Substitutions in a minibinder against PuuR

The target was the HTH-type transcriptional regulator PuuR, or possibly one domain of it. The site comprised its N-terminal segment and first helix, together with a helix and loop farther along the chain.

Target sequence: MSELNTEQRLAVRLAELRLQRGWSLDELAVATGISRASLSRIERSETSPTAALLNRLCVAYGLTMSRLLSEVEEESSLLIRDDQQPVWQDESSGFIRRNVSPPALHFRCELVEGKLRPGARIDYDAPPIQGLEQHIWLREGGLTVTMGAQQWALKPGDCLRFHLVGKSAFEAHLTDGARYLLVVAKP

Starting binder, 94 residues: SEKRRKKRRIAELLQKILDNEENPDEDDVVELLSILLENPDLFADDDDDDKDDDNQIILRFSKLLRNRRFLRIARKHGFGEKEIIEIYRAMMAN

Predicted starting complex, target first:
């Protein structure tokens, strides 16, 4: 039985990251554009951050979202059962992120399943780590990926591989949504 | 002051527990959690002289919240999830 749930562990880890840097909530608010009140509630596990807000925190701390989420989970066996895979959800956008193969010591790659409701769009101002190697393999629906001035419309079976820099956006097909697998390679 | 003495004791206990993370002394764990639960406003005042020390205490305590052995000892002695999150929230109230 877990003593704290995933949302509570995330809140604790976010507070640790700020305190380790000696930052006040006001300083973090300036760096992220998130209000001090919201940051305080997030760090006390009284509210859950959206995907966009969590990404801003990741940018401020220099961590990928996968790295952050793996730090709130414990080591697992070589076999990771479906019900043991951490799931995080942004209810405002309908984005569901499942850590199928979370980051672990001695493993260089991570496997993530992403699921977006029909028509959902997520915009990221910047990646937490510039140029991180990623591979997106679309399994169902449709996904349009925008990076700077370039855009790619993926169909099921398509793979887009890239080193993510700058602004990006991920938009699911209007009627079919999107389900994809994401591989992130440790630099 | 009385608050300063309690904070010093908390810091000592945290150091002892963290120095022996793989086999924490159960009496130290119980004393730590008892002081924290019984004194929820130790970190409420925004005293500028103690802020760095308070942050260090909070950081060290936060590390213990991921320590399976610490949490098992805590639960054995009546400090379950409810008590642990109550303590944490009190430390983070300001």
């Amino acid at each position: 039985m877990s003593e704290l749930n995933t949302e509570q562990r995330l809140a604790v880890r976010l507070a640790e990251l700020r305190l380790q840097r000696g930052w006040s909530l006001d300083e973090l608010a300036v760096a992220t554009g998130i209000s001090r009140a919201s940051l305080s509630r997030i760090e006390r596990s009284e509210t859950s951050p959206t995907a966009a807000l969590l990404n801003r925190l990741c940018v401020a701390y220099g961590l990928t979202m996968s790295r952050l989420l793996s730090e709130v989970e414990e080591e697992s066996s070589l076999l990771i059962r479906d019900d043991q895979q951490p799931v995080w959800q942004d209810e405002s956008s309908g984005f569901i992120r499942r850590n199928v193969s979370p980051p672990a010591l001695h493993f260089r790659c991570e496997l993530v399943e992403g699921k977006l409701r029909p028509g959902a769009r997520i915009d990221y101002d910047a990646p937490p780590i510039q140029g991180l190697e990623q591979h997106i393999w679309l399994r169902e629906g449709g996904l349009t990926v925008t990076m700077g001035a370039q855009q790619w419309a993926l169909k099921p079976g398509d793979c887009l591989r890239f080193h993510l820099v700058g602004k990006s956006a991920f938009e699911a097909h209007l009627t079919d949504g999107a389900r994809y697998l994401l591989v992130v390679a440790k630099p | 002051s009385e608050k300063r003495r309690k904070k010093r004791r908390i810091a000592e206990l945290l150091q002892k527990i963290l120095d022996n993370e793989e086999n924490p002394d159960e009496d130290d764990v119980v004393e730590l959690l008892s002081i924290l639960l019984e004194n929820p406003d130790l970190f409420a005042d925004d005293d500028d002289d103690d802020k760095d020390d308070d942050n260090q205490i909070i950081l060290r305590f936060s590390k213990l919240l991921r320590n399976r052995r610490f949490l098992r000892i805590a639960r054995k002695h009546g400090f379950g999830e409810k008590e642990i999150i109550e303590i944490y929230r009190a430390m983070m109230a300001n």

Structures and outcomes were both computed rather than measured, with each substitution judged from the predicted interface. Each round changed the running best, and only gains were carried forward.

Round 1 tried L71W in binder helix 4, where leucine lay against target Glu3. The result was a predicted gain, and the substitution was kept. Trp71 touched target Ser2, Glu3 and Leu4, while binder Arg68 picked up target Met1. The broad ring probably helped by covering more of the target's N-terminus.

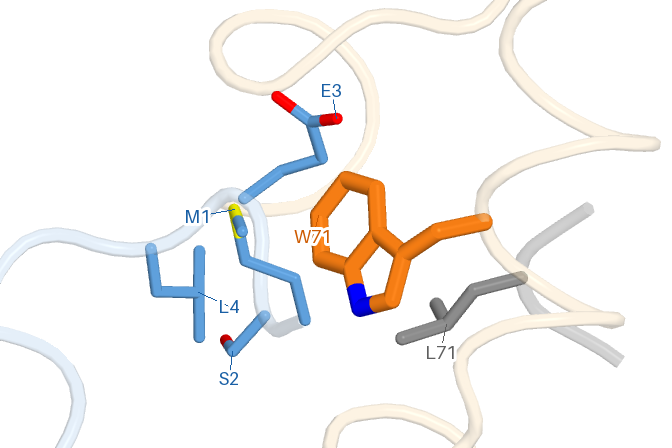
L71W, with the old side chain gray, the new one orange, and target Met1, Ser2, Glu3 and Leu4 blue. Throughout, dashed lines are the polar contacts of just the one model drawn; a bond that most other predictions lack is treated as absent in the text.

Round 2 made M92L in helix 5, replacing a methionine that rested on target Arg44. It was disfavored by the calculation. Leu92 touched target Ala15 and Arg44, but binder Ile85 lost contact with target Gln8, and binder Tyr88 lost its hydrogen bond to the target Glu43 backbone. The branched side chain may have shifted the helix.

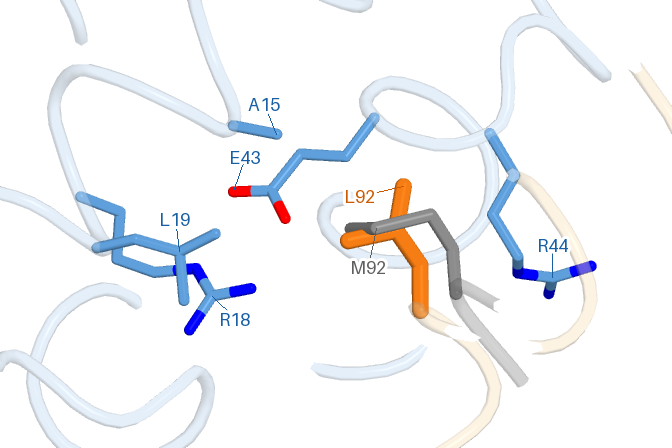
M92L beside target Ala15, Glu43 and Arg44.

Round 3 tested R66E in helix 3. The arginine formed a salt bridge with target Glu16 and sat near the like charge of target Arg13. The predicted effect was negative. Glu66 found no lasting partner, suggesting that the salt bridge was worth more than any relief from repulsion.

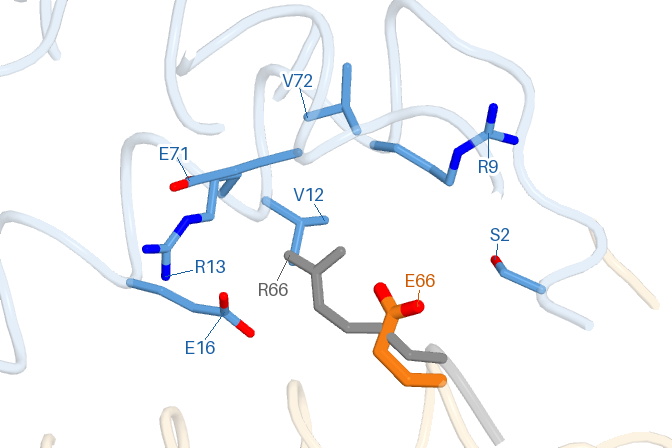
R66E near target Arg13 and Glu16.

In round 4, R66H replaced the same salt-bridging arginine. The prediction was essentially unchanged, so Arg66 stayed. His66 hydrogen-bonded to target Glu16 and touched target Leu105, which together may have compensated for the missing ion pair.

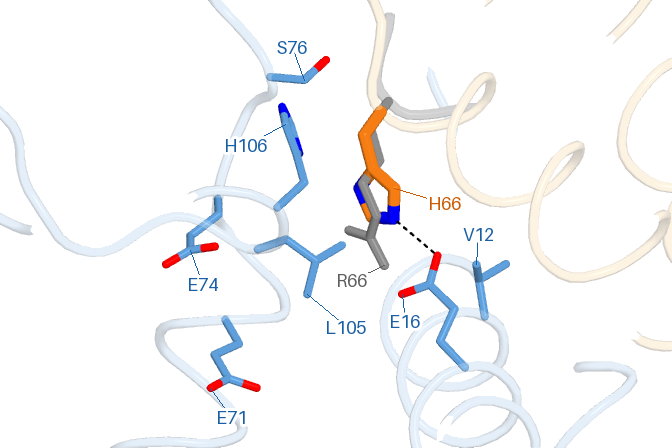
R66H with target Glu16 and Leu105.

Round 5 introduced S62Y in helix 3, where serine touched and hydrogen-bonded to target Glu16. A large predicted loss followed. The binder could no longer be placed reliably, so no contacts were available to explain it. Possibly the aromatic ring was too bulky for the space.

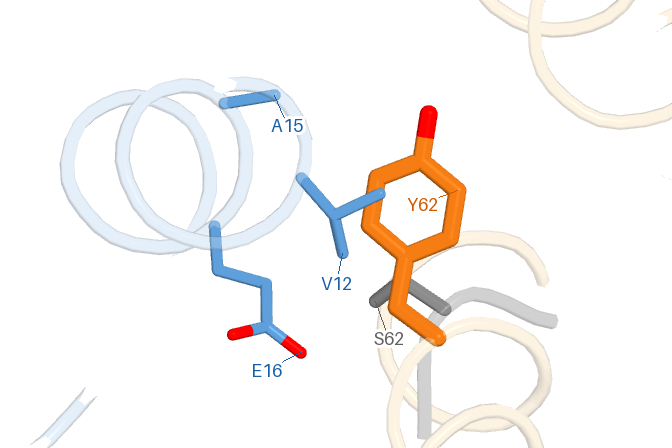
S62Y with target Val12, Ala15 and Glu16.

Round 6 made E81N in helix 5, at a glutamate hydrogen-bonded to target Gln8. The variant outperformed the running best in silico and replaced it. Asn81 kept that bond and added one to the backbone of target Glu3. A neutral amide, able to donate as well as accept hydrogen bonds, probably suited this acidic neighborhood better.

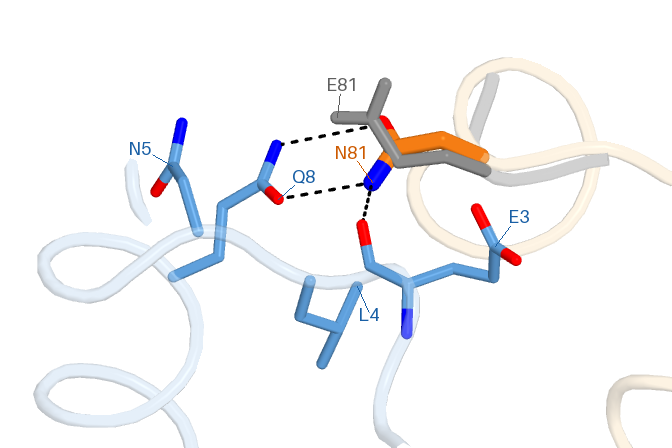
E81N beside target Glu3 and Gln8.

Round 7 repeated R66E with Asn81 now present and the arginine still paired with target Glu16. The calculation strongly disfavored it. Glu66 sat close to target Glu16, and binder Asn81 lost its hydrogen bond to target Gln8. Turning attraction into repulsion likely unsettled the wider interface.

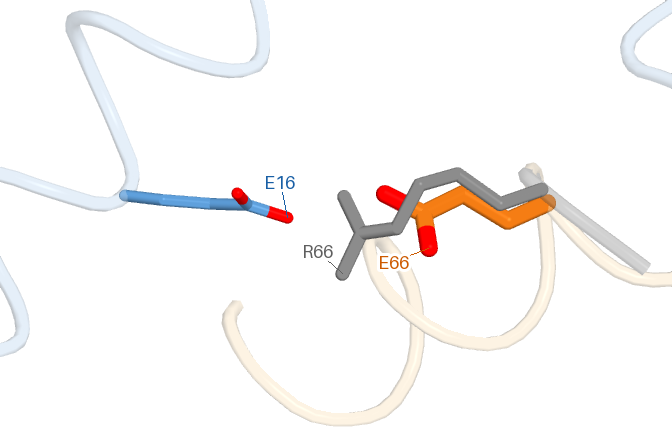
R66E next to target Glu16.

Round 8 tested I85M in helix 5, where isoleucine leaned on target Gln8. The predicted effect was positive, and Met85 was carried forward. It touched target Leu4 as well as Gln8, presumably because the longer, flexible chain could reach additional nonpolar surface.

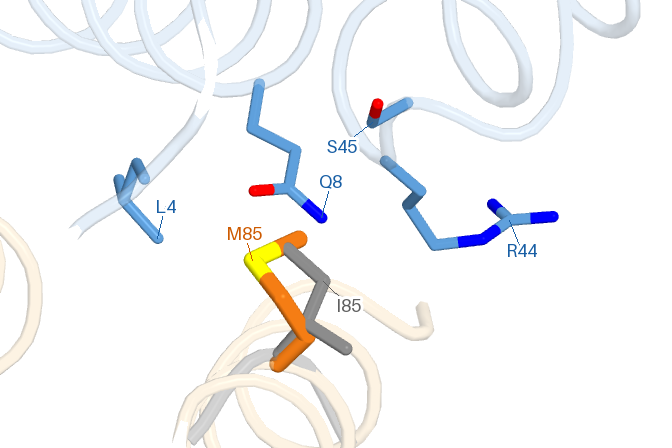
I85M with target Leu4 and Gln8.

Round 9 tried S62I on the serine lying against target Glu16. This was favored by the calculation and joined the running best. Ile62 contacted target Val12 and Glu16, suggesting room for a medium-sized hydrophobic group where tyrosine had fared poorly. Other shifts may also have mattered: binder Arg75 gained a salt bridge with target Glu3, binder Trp71 and Arg75 left target Ser2, and binder Leu65 eased away from target Leu4.

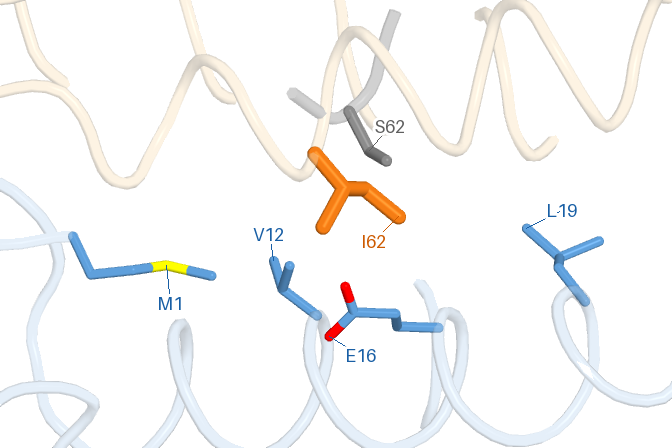
S62I beside target Val12 and Glu16.

Round 10 introduced R89P in helix 5. The arginine lay along target Arg44 and hydrogen-bonded to the target backbone at Arg44 and Ser45. The variant underperformed in silico. Pro89 still touched Arg44 but made neither bond, although the backbone of binder Asn94 gained one to target Arg36. The lost bonds, and perhaps proline's tendency to disturb helices, probably accounted for the decline.

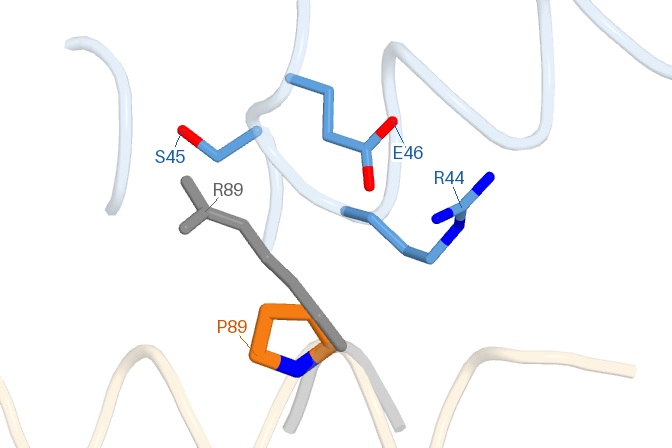
R89P near target Arg44, Ser45 and Glu46.

Round 11 made L65I in helix 3, where leucine only grazed target Leu4. The predicted effect was neutral, and Leu65 remained. Ile65 made fuller contact with target Leu4, but this apparently added little.

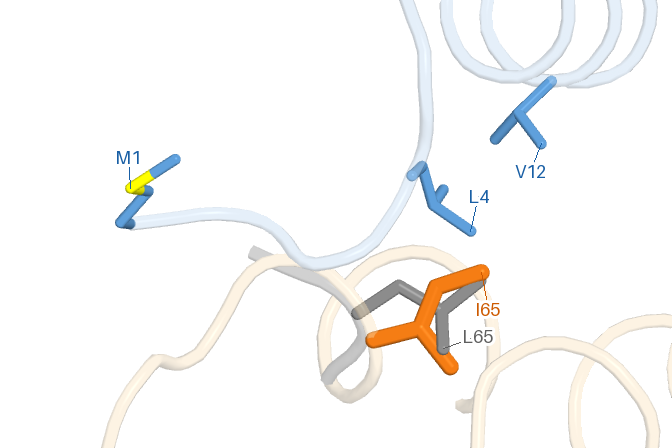
L65I with target Met1, Leu4 and Val12.

Round 12 tested R69K in helix 4, at an arginine without a consistent target partner. The calculation showed no real preference, so Arg69 was retained. Lys69 had no regular partner either, as seemed reasonable for a charge-preserving substitution outside the contact surface.

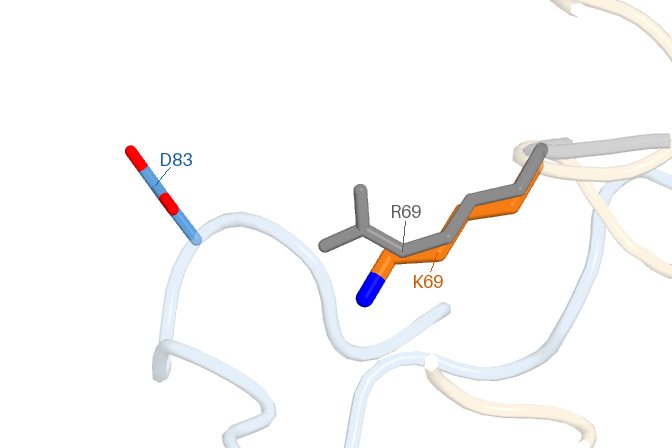
R69K shown with target Asp83.

In round 13, W71L restored the original leucine in place of the tryptophan covering target Glu3 and Leu4. It gave a predicted loss. Leu71 reached only Glu3, and a new contact between binder Leu65 and target Val12 evidently did not compensate. As in round 1, the ring's wider coverage seemed to matter.

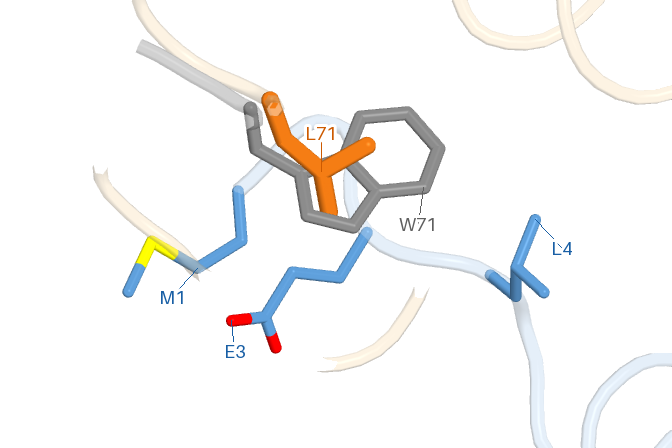
W71L beside target Met1, Glu3 and Leu4.

Round 14 tried W71M, again replacing the ring over target Glu3 and Leu4. The predicted effect was negative. Met71 held no persistent contact, and binder Arg75 traded its salt bridge with target Glu3 for contact with target Ser2, while binder Arg68 paired with target Glu75. A flexible chain was apparently a poor replacement for the flat indole.

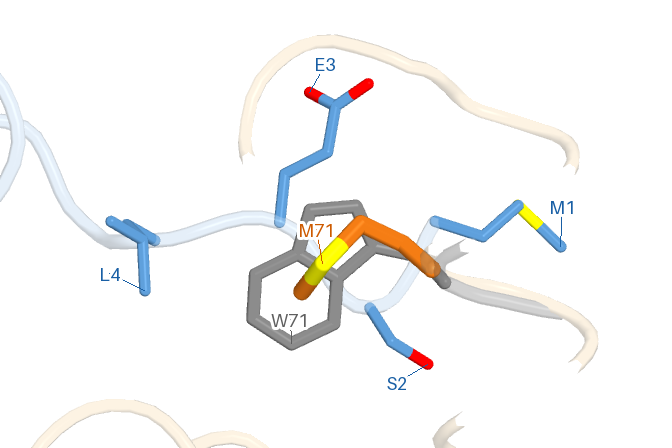
W71M near target Ser2, Glu3 and Leu4.

Round 15 made M85S at the methionine spanning target Leu4 and Gln8. It underperformed the running best in silico. Ser85 hydrogen-bonded to Gln8 but did not reach Leu4, and binder Arg89 lost its bond to the target Ser45 backbone. The new polar contact probably could not repay the lost packing.

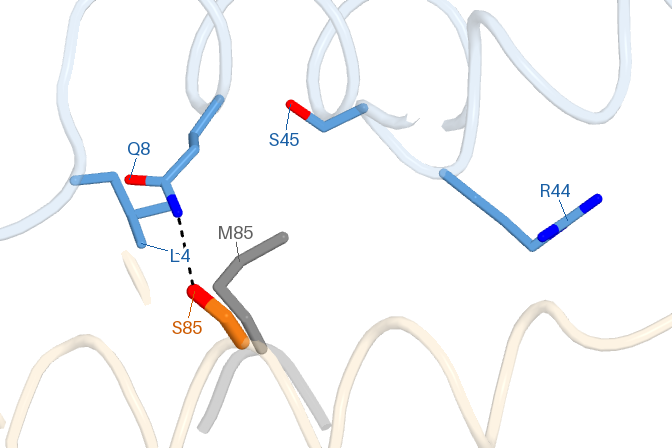
M85S with target Leu4, Gln8 and Ser45.

The best design overall carried L71W, E81N, I85M and S62I. It showed a large predicted gain over the start, and its interface was modelled with confidence.

Final sequence: SEKRRKKRRIAELLQKILDNEENPDEDDVVELLSILLENPDLFADDDDDDKDDDNQIILRFIKLLRNRRFWRIARKHGFGNKEIMEIYRAMMAN

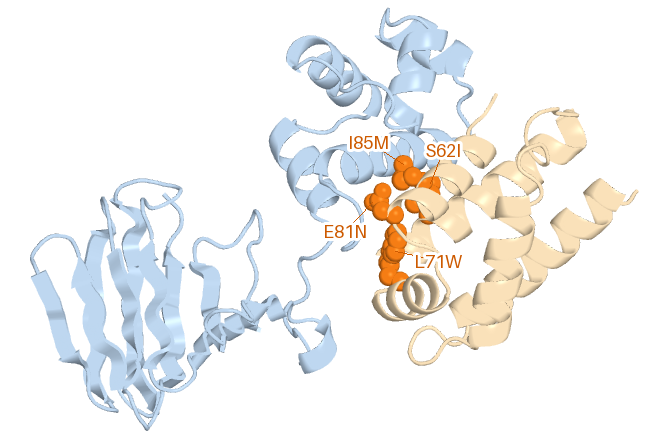
The final complex, with the target pale blue, the binder pale orange and the substituted side chains as orange spheres.

Against this target, the predictions favored hydrophobic side chains sized to their sites: tryptophan at binder position 71 over target Glu3 and Leu4, methionine at 85 reaching target Leu4 and Gln8, and isoleucine at 62 against target Val12 and Glu16. Among polar positions, they favored asparagine at 81 for hydrogen bonds to target Glu3 and Gln8, arginine at 89 for the target backbone at Arg44 and Ser45, and arginine or histidine at 66 to partner target Glu16. Methionine was preferred to leucine at 92, beside target Leu19 and Arg44.

Binder Asn55, Ile58 and Leu59 around target Leu19, along with binder Arg75 and Tyr88, completed the modelled interface but were not varied. Conservative substitutions at 65 and 69 made little difference. The predictions argued against glutamate at 66, tyrosine at 62, proline at 89, serine at 85, and smaller aliphatic chains in place of the ring at 71.